# Designing a minibinder for probable cold shock protein A

How does a binder cover exposed aromatic rings when charged side chains lie right beside them? This site on probable cold shock protein A poses that problem: its strands display a tryptophan and three phenylalanines among lysines and acidic residues. Nonpolar surfaces gain from being buried, while charges pay a price for leaving water.

The target sequence is: MAQGVVKWFNSEKGFGFIAQDNGGPDVFVHYSAVSGSGFRSLDEGQRVEFEIGQGQKGPQAQGVRVI

The starting binder, a helical protein of 90 residues, is: SLSVEEVFNEFMEAVGDLVKSADAVDVVVEIAEKIADDALMSKKEKKELVRRARDEARRRAEKGEGDSEDEVAEALGGVLARVQERVANQ

This is the structural model for those sequences.
């Protein structure tokens, strides 16, 4: 389980990147990885809790929750 | 340190034939701007990287058909991570 801050998120295209608290590389996040119901979106500066998984083209965030 | 040419080559290798639409070209451009900032490029270098990436992505999109925005973004996330690691290790 990792924590970080949404570095930027393009709500029109539905993706962005998370800056990890541990100083590691930014992690790609797609809106479909955001947990919950209703409108799934992220905003720059939100703190999130997530897991890092392996996507088809590289690592990506999974189970993303705003905290 | 990373040059415009080095980053551009990594970009185009990572996306391969995934750039299949005008929307995918927009994704390439947006991520190129972010990567140039993370690589601490000058304004001149950033403009050059973005210009080269846009031109080549448009050229590849002429051959393609389909929805590839998510795949392009995911692939370029790997390039972003590598750029950030190289800058951090300098």
């Amino acid at each position: 389980m990792a924590q970080g801050v949404v570095k930027w998120f393009n709500s029109e295209k539905g993706f962005g990147f998370i800056a990890q608290d541990n100083g590691g590389p930014d992690v790609f996040v797609h809106y479909s990885a955001v947990s919950g119901s209703g409108f799934r979106s992220l905003d720059e500066g939100q703190r999130v809790e997530f897991e890092i998984g392996q996507g088809q083209k590289g690592p990506q965030a999974q189970g993303v929750r705003v905290i | 340190s990373l040059s415009v040419e080095e980053v551009f080559n990594e970009f185009m290798e990572a996306v391969g034939d995934l750039v299949k639409s005008a929307d995918a070209v927009d994704v390439v451009v947006e991520i190129a701007e972010k990567i140039a900032d993370d690589a601490l490029m000058s304004k001149k270098e950033k403009k050059e990287l973005v210009r080269r990436a846009r031109d080549e992505a448009r050229r590849r999109a002429e051959k393609g058909e389909g929805d590839s925005e998510d795949e392009v973004a995911e692939a370029l996330g790997g390039v972003l991570a590598r750029v950030q690691e190289r800058v951090a290790n300098q």

All structures here are computed, and each outcome is a prediction drawn from the modelled interface rather than a measurement. Each mutant carries swaps in the binder and is compared with the template, the best design so far.

## 1. What does threonine in place of Asp23 do?

Asp23, on helix 2, only grazes the target's Lys13. Predicted affinity is about the same, and the template stays. Threonine makes equally faint contact, which suggests that this acid contributes little here.

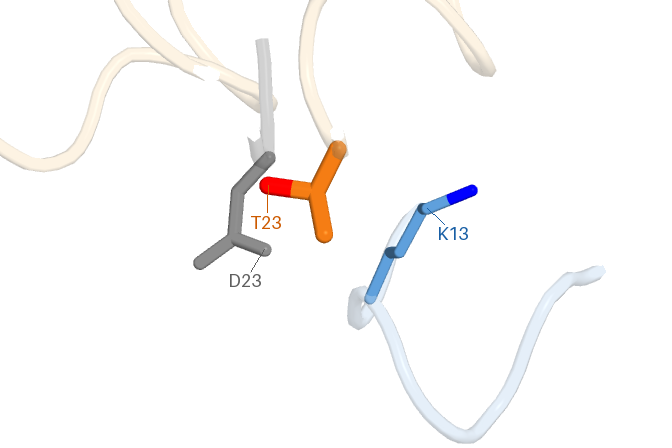
Threonine (orange) in place of Asp23 (gray), with the target's Lys13 (blue). Each close-up shows one of several predicted models, with close polar atoms joined by dashes; the text counts only contacts that most of the models share.

## 2. What about lysine in place of Leu80?

Leu80, on helix 4, rests against the target's Phe17. The mutant ranks higher and becomes the template. Lys80 keeps the ring contact and adds a salt bridge to the target's Asp26, despite the like charge of target Lys7 nearby. Lysine probably suits this spot because its carbon chain covers the ring while its amine reaches the acid.

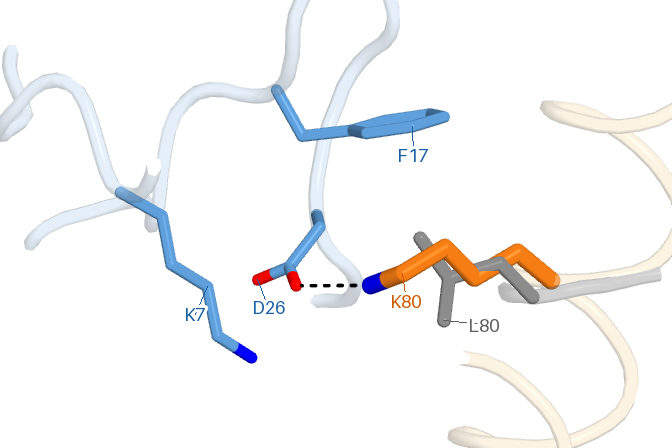
Lysine in place of Leu80, with the target's Lys7, Phe17 and Asp26.

## 3. How do leucine, aspartate, alanine and methionine fare in place of Glu30, Glu69, Lys80 and Glu85, respectively?

On the target, Glu30 touches Trp8 and hydrogen-bonds to Asn10, Glu69 pairs with Lys13, Lys80 meets Phe17 and Asp26, and Glu85 touches Pro25. This combination comes out behind in the prediction. Asp69 and Met85 keep the old partners, but Leu30 lies against target Asn10 and Phe15 with no hydrogen bond, and Ala80 retains only the ring. Either lost polar contact could contribute.

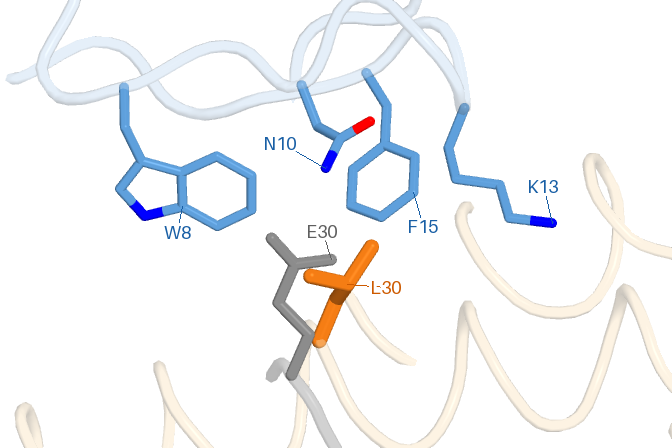
Leucine in place of Glu30, with the target's Trp8, Asn10 and Phe15.

## 4. What happens with arginine in place of Lys80?

Lys80 spans the target's Phe17 and Asp26. Predicted affinity is lower, so lysine stays. Arginine keeps both contacts, yet binder Asp38 loses its salt bridge to target Lys7, and binder Asp70 its hydrogen bond to target His30. The bulkier charged group may unsettle the wider interface.

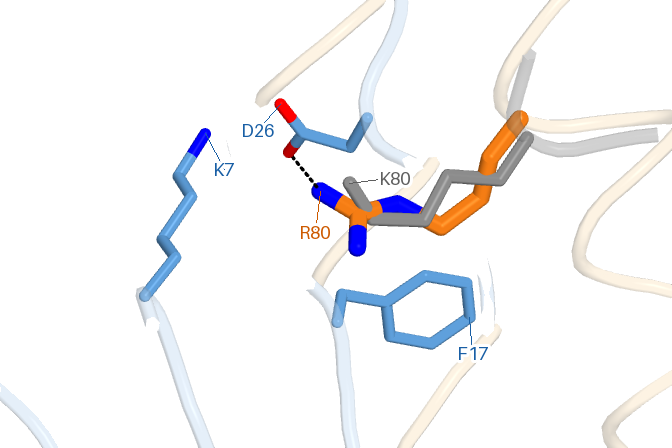
Arginine in place of Lys80, beside the target's Lys7, Phe17 and Asp26.

## 5. What follows from histidine, alanine and phenylalanine in place of Glu30, Lys34 and Glu74?

Glu30 and Lys34 touch the target's Trp8, and Glu30 also bonds to its Asn10. Glu74 lies on target Phe28 and hydrogen-bonds to the target's Gln60 and the backbone of its Gln56 and Lys57. The mutant ranks lower. His30 and Phe74 of the binder still pack but make none of those hydrogen bonds, while Ala34 has no steady partner. These losses cannot be weighed separately.

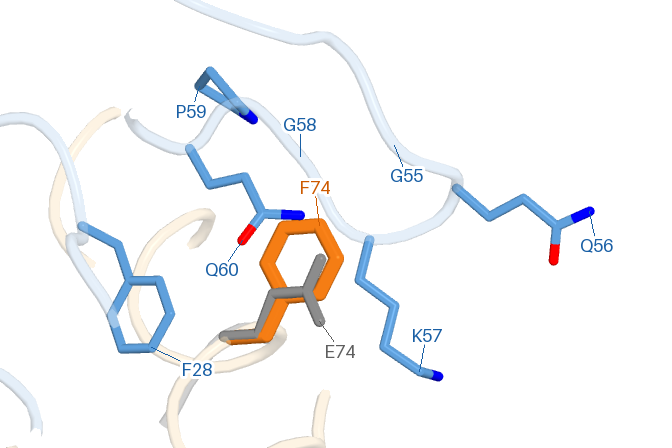
Phenylalanine in place of Glu74, with the target's Phe28, Lys57 and Gln60.

## 6. What if leucines stand in place of Glu30 and Gly77, with tyrosine in place of Lys80?

Glu30 contacts the target's Trp8 and Asn10, Gly77 brushes its Phe17 and Phe28, and Lys80 engages its Phe17 and Asp26. Predicted affinity is far lower. No reliable bound arrangement emerges, so new contacts cannot be read. Crowding by two larger side chains over the rings is one possibility.

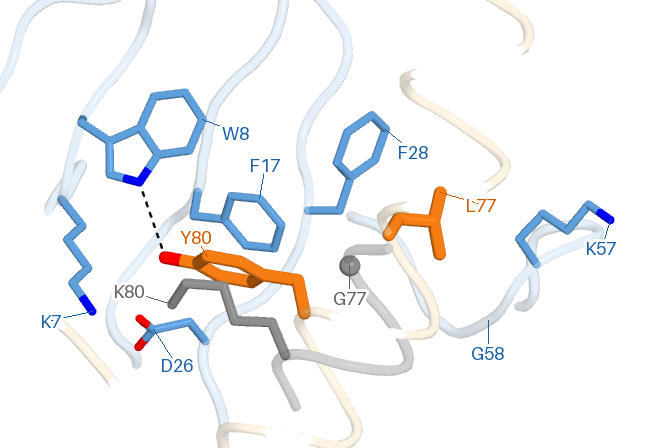
Tyrosine in place of Lys80 and leucine in place of Gly77, with the target's Phe17, Asp26 and Phe28.

## 7. How does isoleucine in place of Lys80 compare?

Lys80 packs against target Phe17 and pairs with target Asp26. The swap comes out behind in the prediction. Isoleucine still reaches the ring but cannot form the salt bridge, suggesting that nonpolar contact meets only part of this position's needs.

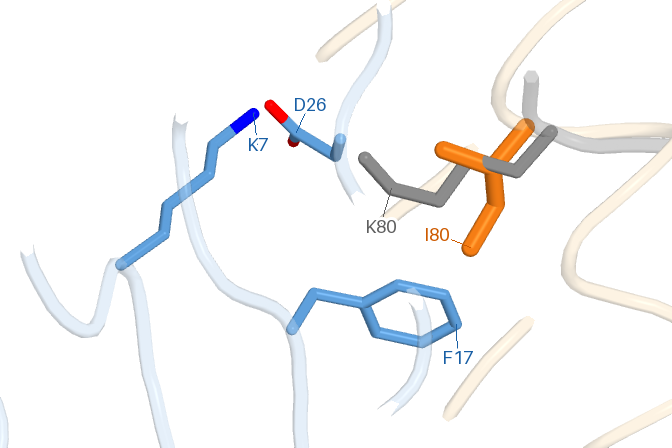
Isoleucine in place of Lys80, near the target's Lys7, Phe17 and Asp26.

## 8. What comes of isoleucine, lysine, valine and leucine in place of Val7, Arg51, Lys80 and Glu85?

Val7 on helix 1 and Arg51 on helix 3 have no lasting target contact. Lys80 meets the target's Phe17 and Asp26, and Glu85 its Pro25. This mutant ranks lower. Val80 and Leu85 preserve the packing, and binder Lys34 takes over the salt bridge to target Asp26. A bridge from there may be a poorer substitute, though the four swaps obscure the cause.

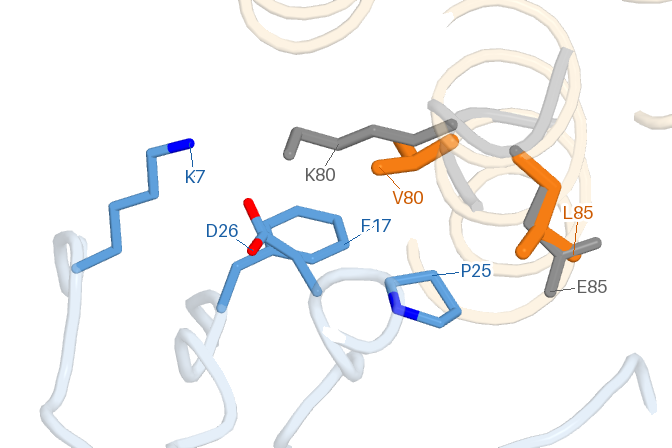
Valine in place of Lys80 and leucine in place of Glu85, with the target's Phe17, Pro25 and Asp26.

## 9. What about methionine in place of Glu74 and alanine in place of Gly78?

Glu74 lies on the target's Phe28 and hydrogen-bonds to its Gln56, Lys57 and Gln60, while Gly78 has no steady partner. The prediction is essentially level, and the template stays. Met74 keeps the packing without the hydrogen bonds, and Ala78 skims the target's Lys57 to Pro59. Those bonds may be dispensable, or new packing may offset their loss.

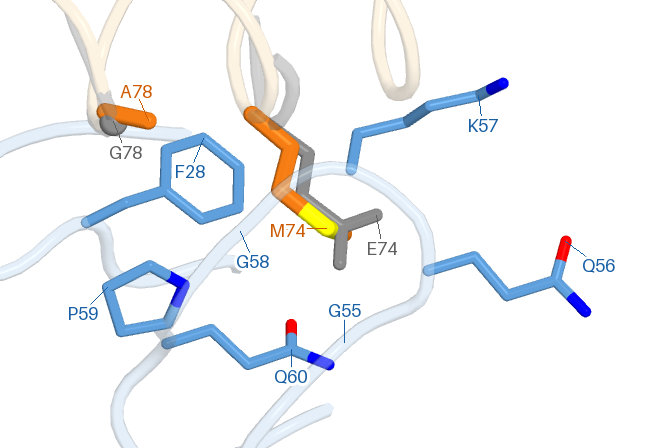
Methionine in place of Glu74 and alanine in place of Gly78, with the target's Phe28 and Gly55 through Gln60.

## 10. What do alanine, tryptophan, isoleucine and histidine do in place of Glu71, Ala73, Glu74 and Lys80?

All sit on helix 4. On the target, Glu71 touches Lys57, Ala73 covers Phe15 and Phe28, Glu74 reaches Phe28 and the stretch around Lys57, and Lys80 meets Phe17 and Asp26. The mutant ranks far lower, and its placement on the target is uncertain. Tryptophan may be too large for the space alanine fills, but no swap is isolated.

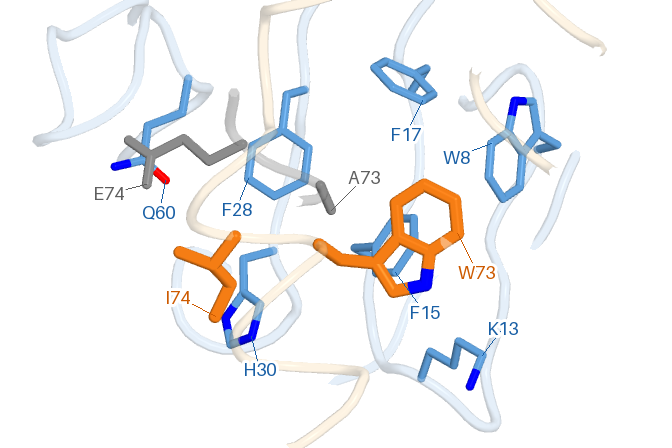
Isoleucine in place of Glu74 and tryptophan in place of Ala73, overlaid on the template's pose, with the target's Phe15, Phe28 and Gln60.

## 11. How does lysine in place of Leu40 combine with alanine in place of Lys80?

Leu40, in a loop, makes no consistent target contact, whereas Lys80 meets target Phe17 and Asp26. Predicted affinity is lower. Lys40 finds no partner, and Ala80 keeps only the ring. The missing salt bridge is the likeliest cause, even though binder Asp23 gains one with target Lys13.

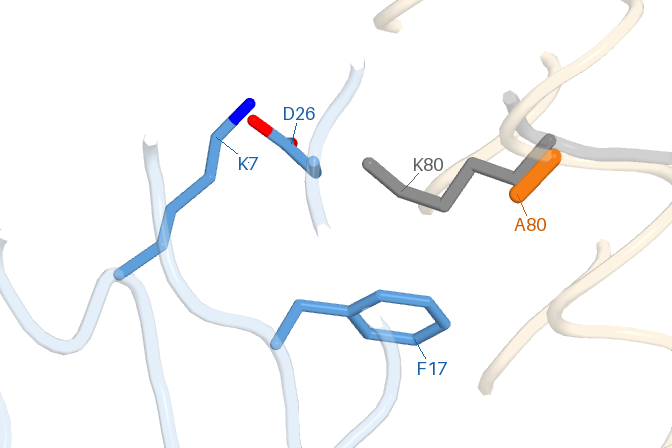
Alanine in place of Lys80, with the target's Lys7, Phe17 and Asp26.

## 12. What happens with leucine in place of Lys34 and tyrosine in place of Glu69?

Lys34, on helix 2, leans on target Trp8, and the loop residue Glu69 pairs with target Lys13. The mutant comes out ahead in the prediction, and both swaps enter the template. Leu34 covers the target's Trp8 and Phe17. Tyr69 packs against target Lys13, which now forms a salt bridge with the binder's own Asp26. Broader nonpolar coverage plausibly helps, though either swap could be responsible.

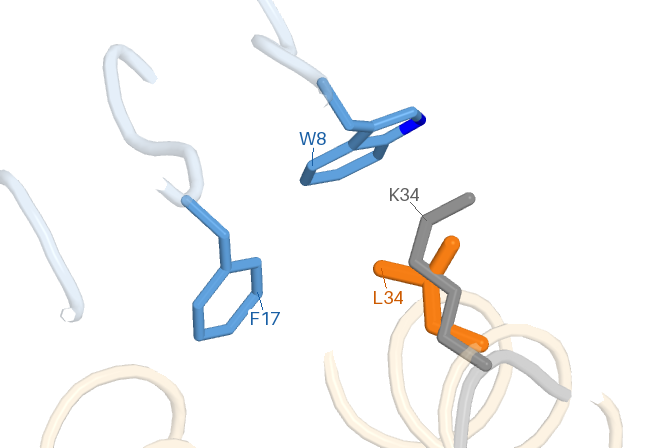
Leucine in place of Lys34, with the target's Trp8 and Phe17.

## 13. What about lysine, aspartate and alanine in place of Leu34, Tyr69 and Gly77?

Leu34 covers the target's Trp8 and Phe17, Tyr69 its Lys13, and Gly77 scarcely reaches its Phe17 and Phe28. This set ranks lower. Ala77 packs against both phenylalanines and Asp69 pairs with target Lys13, but Lys34 touches only the tryptophan, and binder Asp26 loses its salt bridge. Giving up the leucine and tyrosine probably outweighs anything alanine adds.

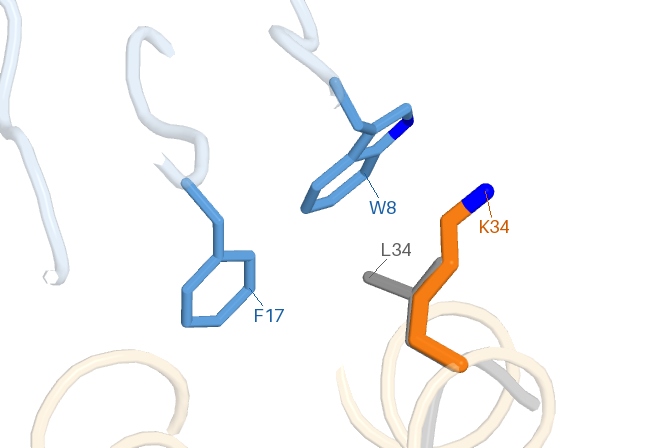
Lysine in place of Leu34, with the target's Trp8 and Phe17.

## 14. How do glutamate, lysine, alanine and leucine fare in place of the binder's Asp26, Arg58, Gly77 and Glu85?

Binder Asp26 pairs with target Lys13, and Arg58 has no steady partner. Gly77 grazes the target's Phe17 and Phe28, and Glu85 touches its Pro25. Predicted affinity is higher, so all four swaps carry forward. Glu26 keeps the salt bridge, though near the like charge of target Glu12, and Lys58 stays off the interface. Ala77 settles onto both rings and Leu85 onto the proline. Closer nonpolar packing is a reasonable explanation, without singling out one swap.

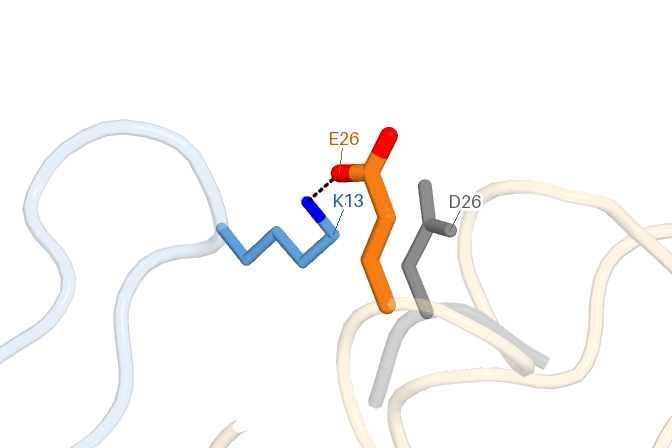
Glutamate in place of the binder's Asp26, with the target's Lys13.

## 15. What follows from isoleucine, aspartate and arginine in place of Phe11, Glu71 and Ala88?

None of the three steadily touches the target in this template. The mutant ranks higher and becomes the new template. Arg88, on helix 4, hydrogen-bonds to the backbone of target Gly23 and Gly24, Asp71 brushes target Lys57, and Ile11 on helix 1 remains out of contact. The new bonds are the most visible change, but the other swaps could act indirectly.

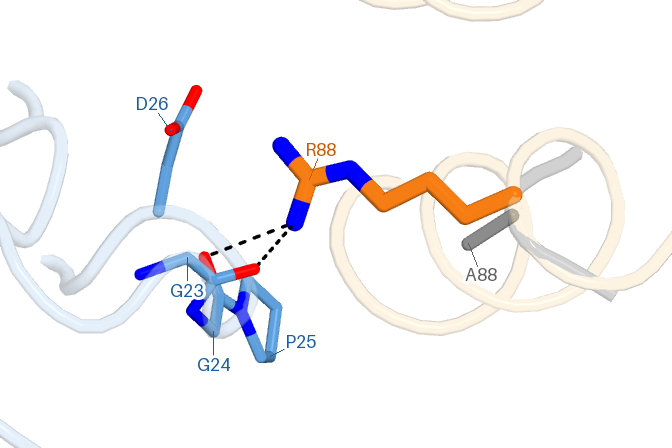
Arginine in place of Ala88, with the target's Gly23 through Asp26.

## 16. What does tyrosine in place of Arg88 do?

Arg88 bonds to the backbone of the target's Gly23 and Gly24. Predicted affinity hardly changes, and arginine stays. Tyrosine makes no lasting target contact, so those hydrogen bonds seem to add little and may not explain the preceding gain.

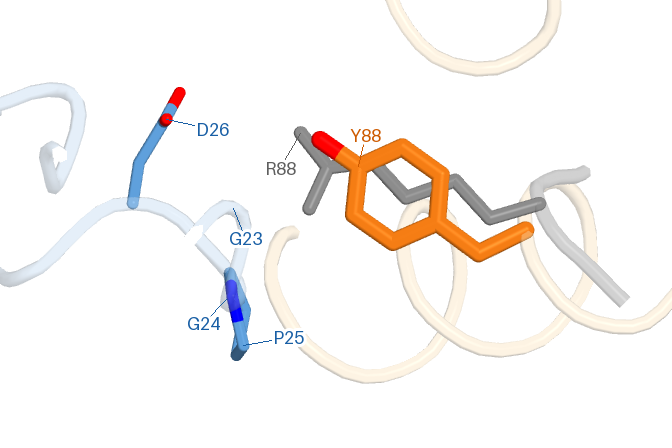
Tyrosine in place of Arg88, with the target's Gly23 through Asp26.

## 17. What comes of tyrosine, phenylalanine and lysine in place of Val27, Ala81 and Gln84?

Val27 sits against the target's Lys13 and Phe15, Ala81 just reaches its Pro25, and Gln84 hydrogen-bonds to the side chain and backbone of its Asp26. The mutant comes out far behind in the prediction. Tyr27 keeps valine's partners and Phe81 touches target Pro25 and Pro59, but Lys84 meets only Pro25. Polar links to the target's Asn10 and Lys7 also vanish. Added bulk may shift the binder, compounding the loss of glutamine's bonds.

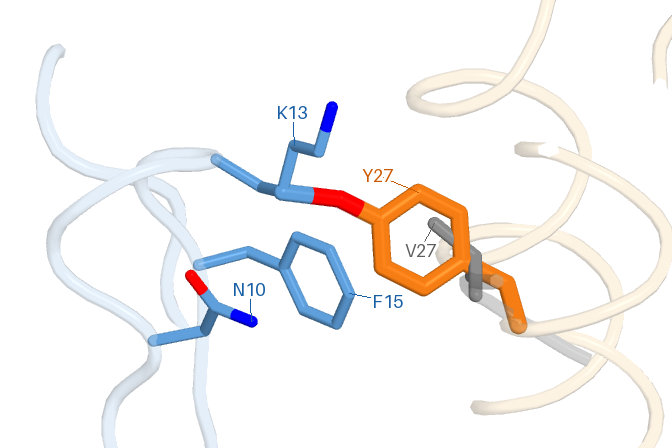
Tyrosine in place of Val27, with the target's Asn10, Lys13 and Phe15.

## What does this target want from a binder?

The best design is mutant 15, which includes the swaps from mutants 2, 12 and 14. Its predicted affinity is far higher than the starting binder's, and its interface is modelled with confidence.

Its sequence is: SLSVEEVFNEIMEAVGDLVKSADAVEVVVEIAELIADDALMSKKEKKELVRRARDEAKRRAEKGEGDSYDDVAEALAGVKARVQLRVRNQ

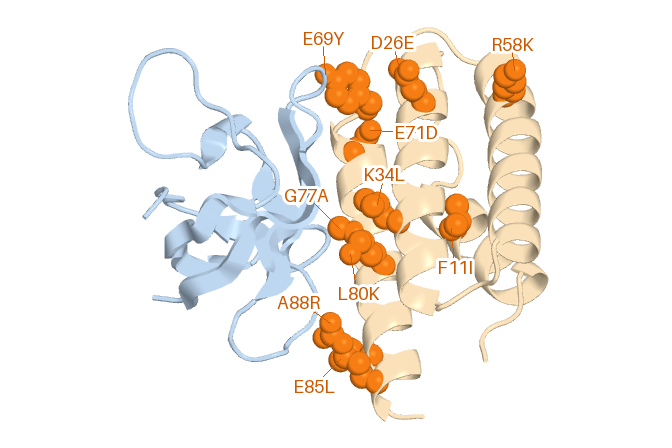
The final complex, with the target pale blue, the binder pale orange and side chains that differ from the start as orange spheres.

The predictions favor helices 2 and 4 covering the target's aromatic rings with modest nonpolar side chains. Binder Val27, Ile31 and Leu34 lie across target Trp8, Phe15 and Phe17, while the small Ala73 and Ala77 fit against its phenylalanines. The clearest single preference is lysine at binder position 80, which serves both target Phe17 and Asp26 and outranks leucine, isoleucine and arginine.

Around this core, the favored design supplies polar partners: binder Glu26, Glu30, Asp38, Asp70 and Gln84 meet target Lys13, Asn10, Lys7, His30 and Asp26, respectively. Binder Tyr69 and Leu85 cover target Lys13 and Pro25, though neither swap is tested alone. The hydrogen bonds from binder positions 74 and 88 appear replaceable.

The predictions argue against removing Lys80. They also caution against bulky side chains at binder positions 27, 73, 77 and 81, which accompany the steepest declines, although always alongside other swaps.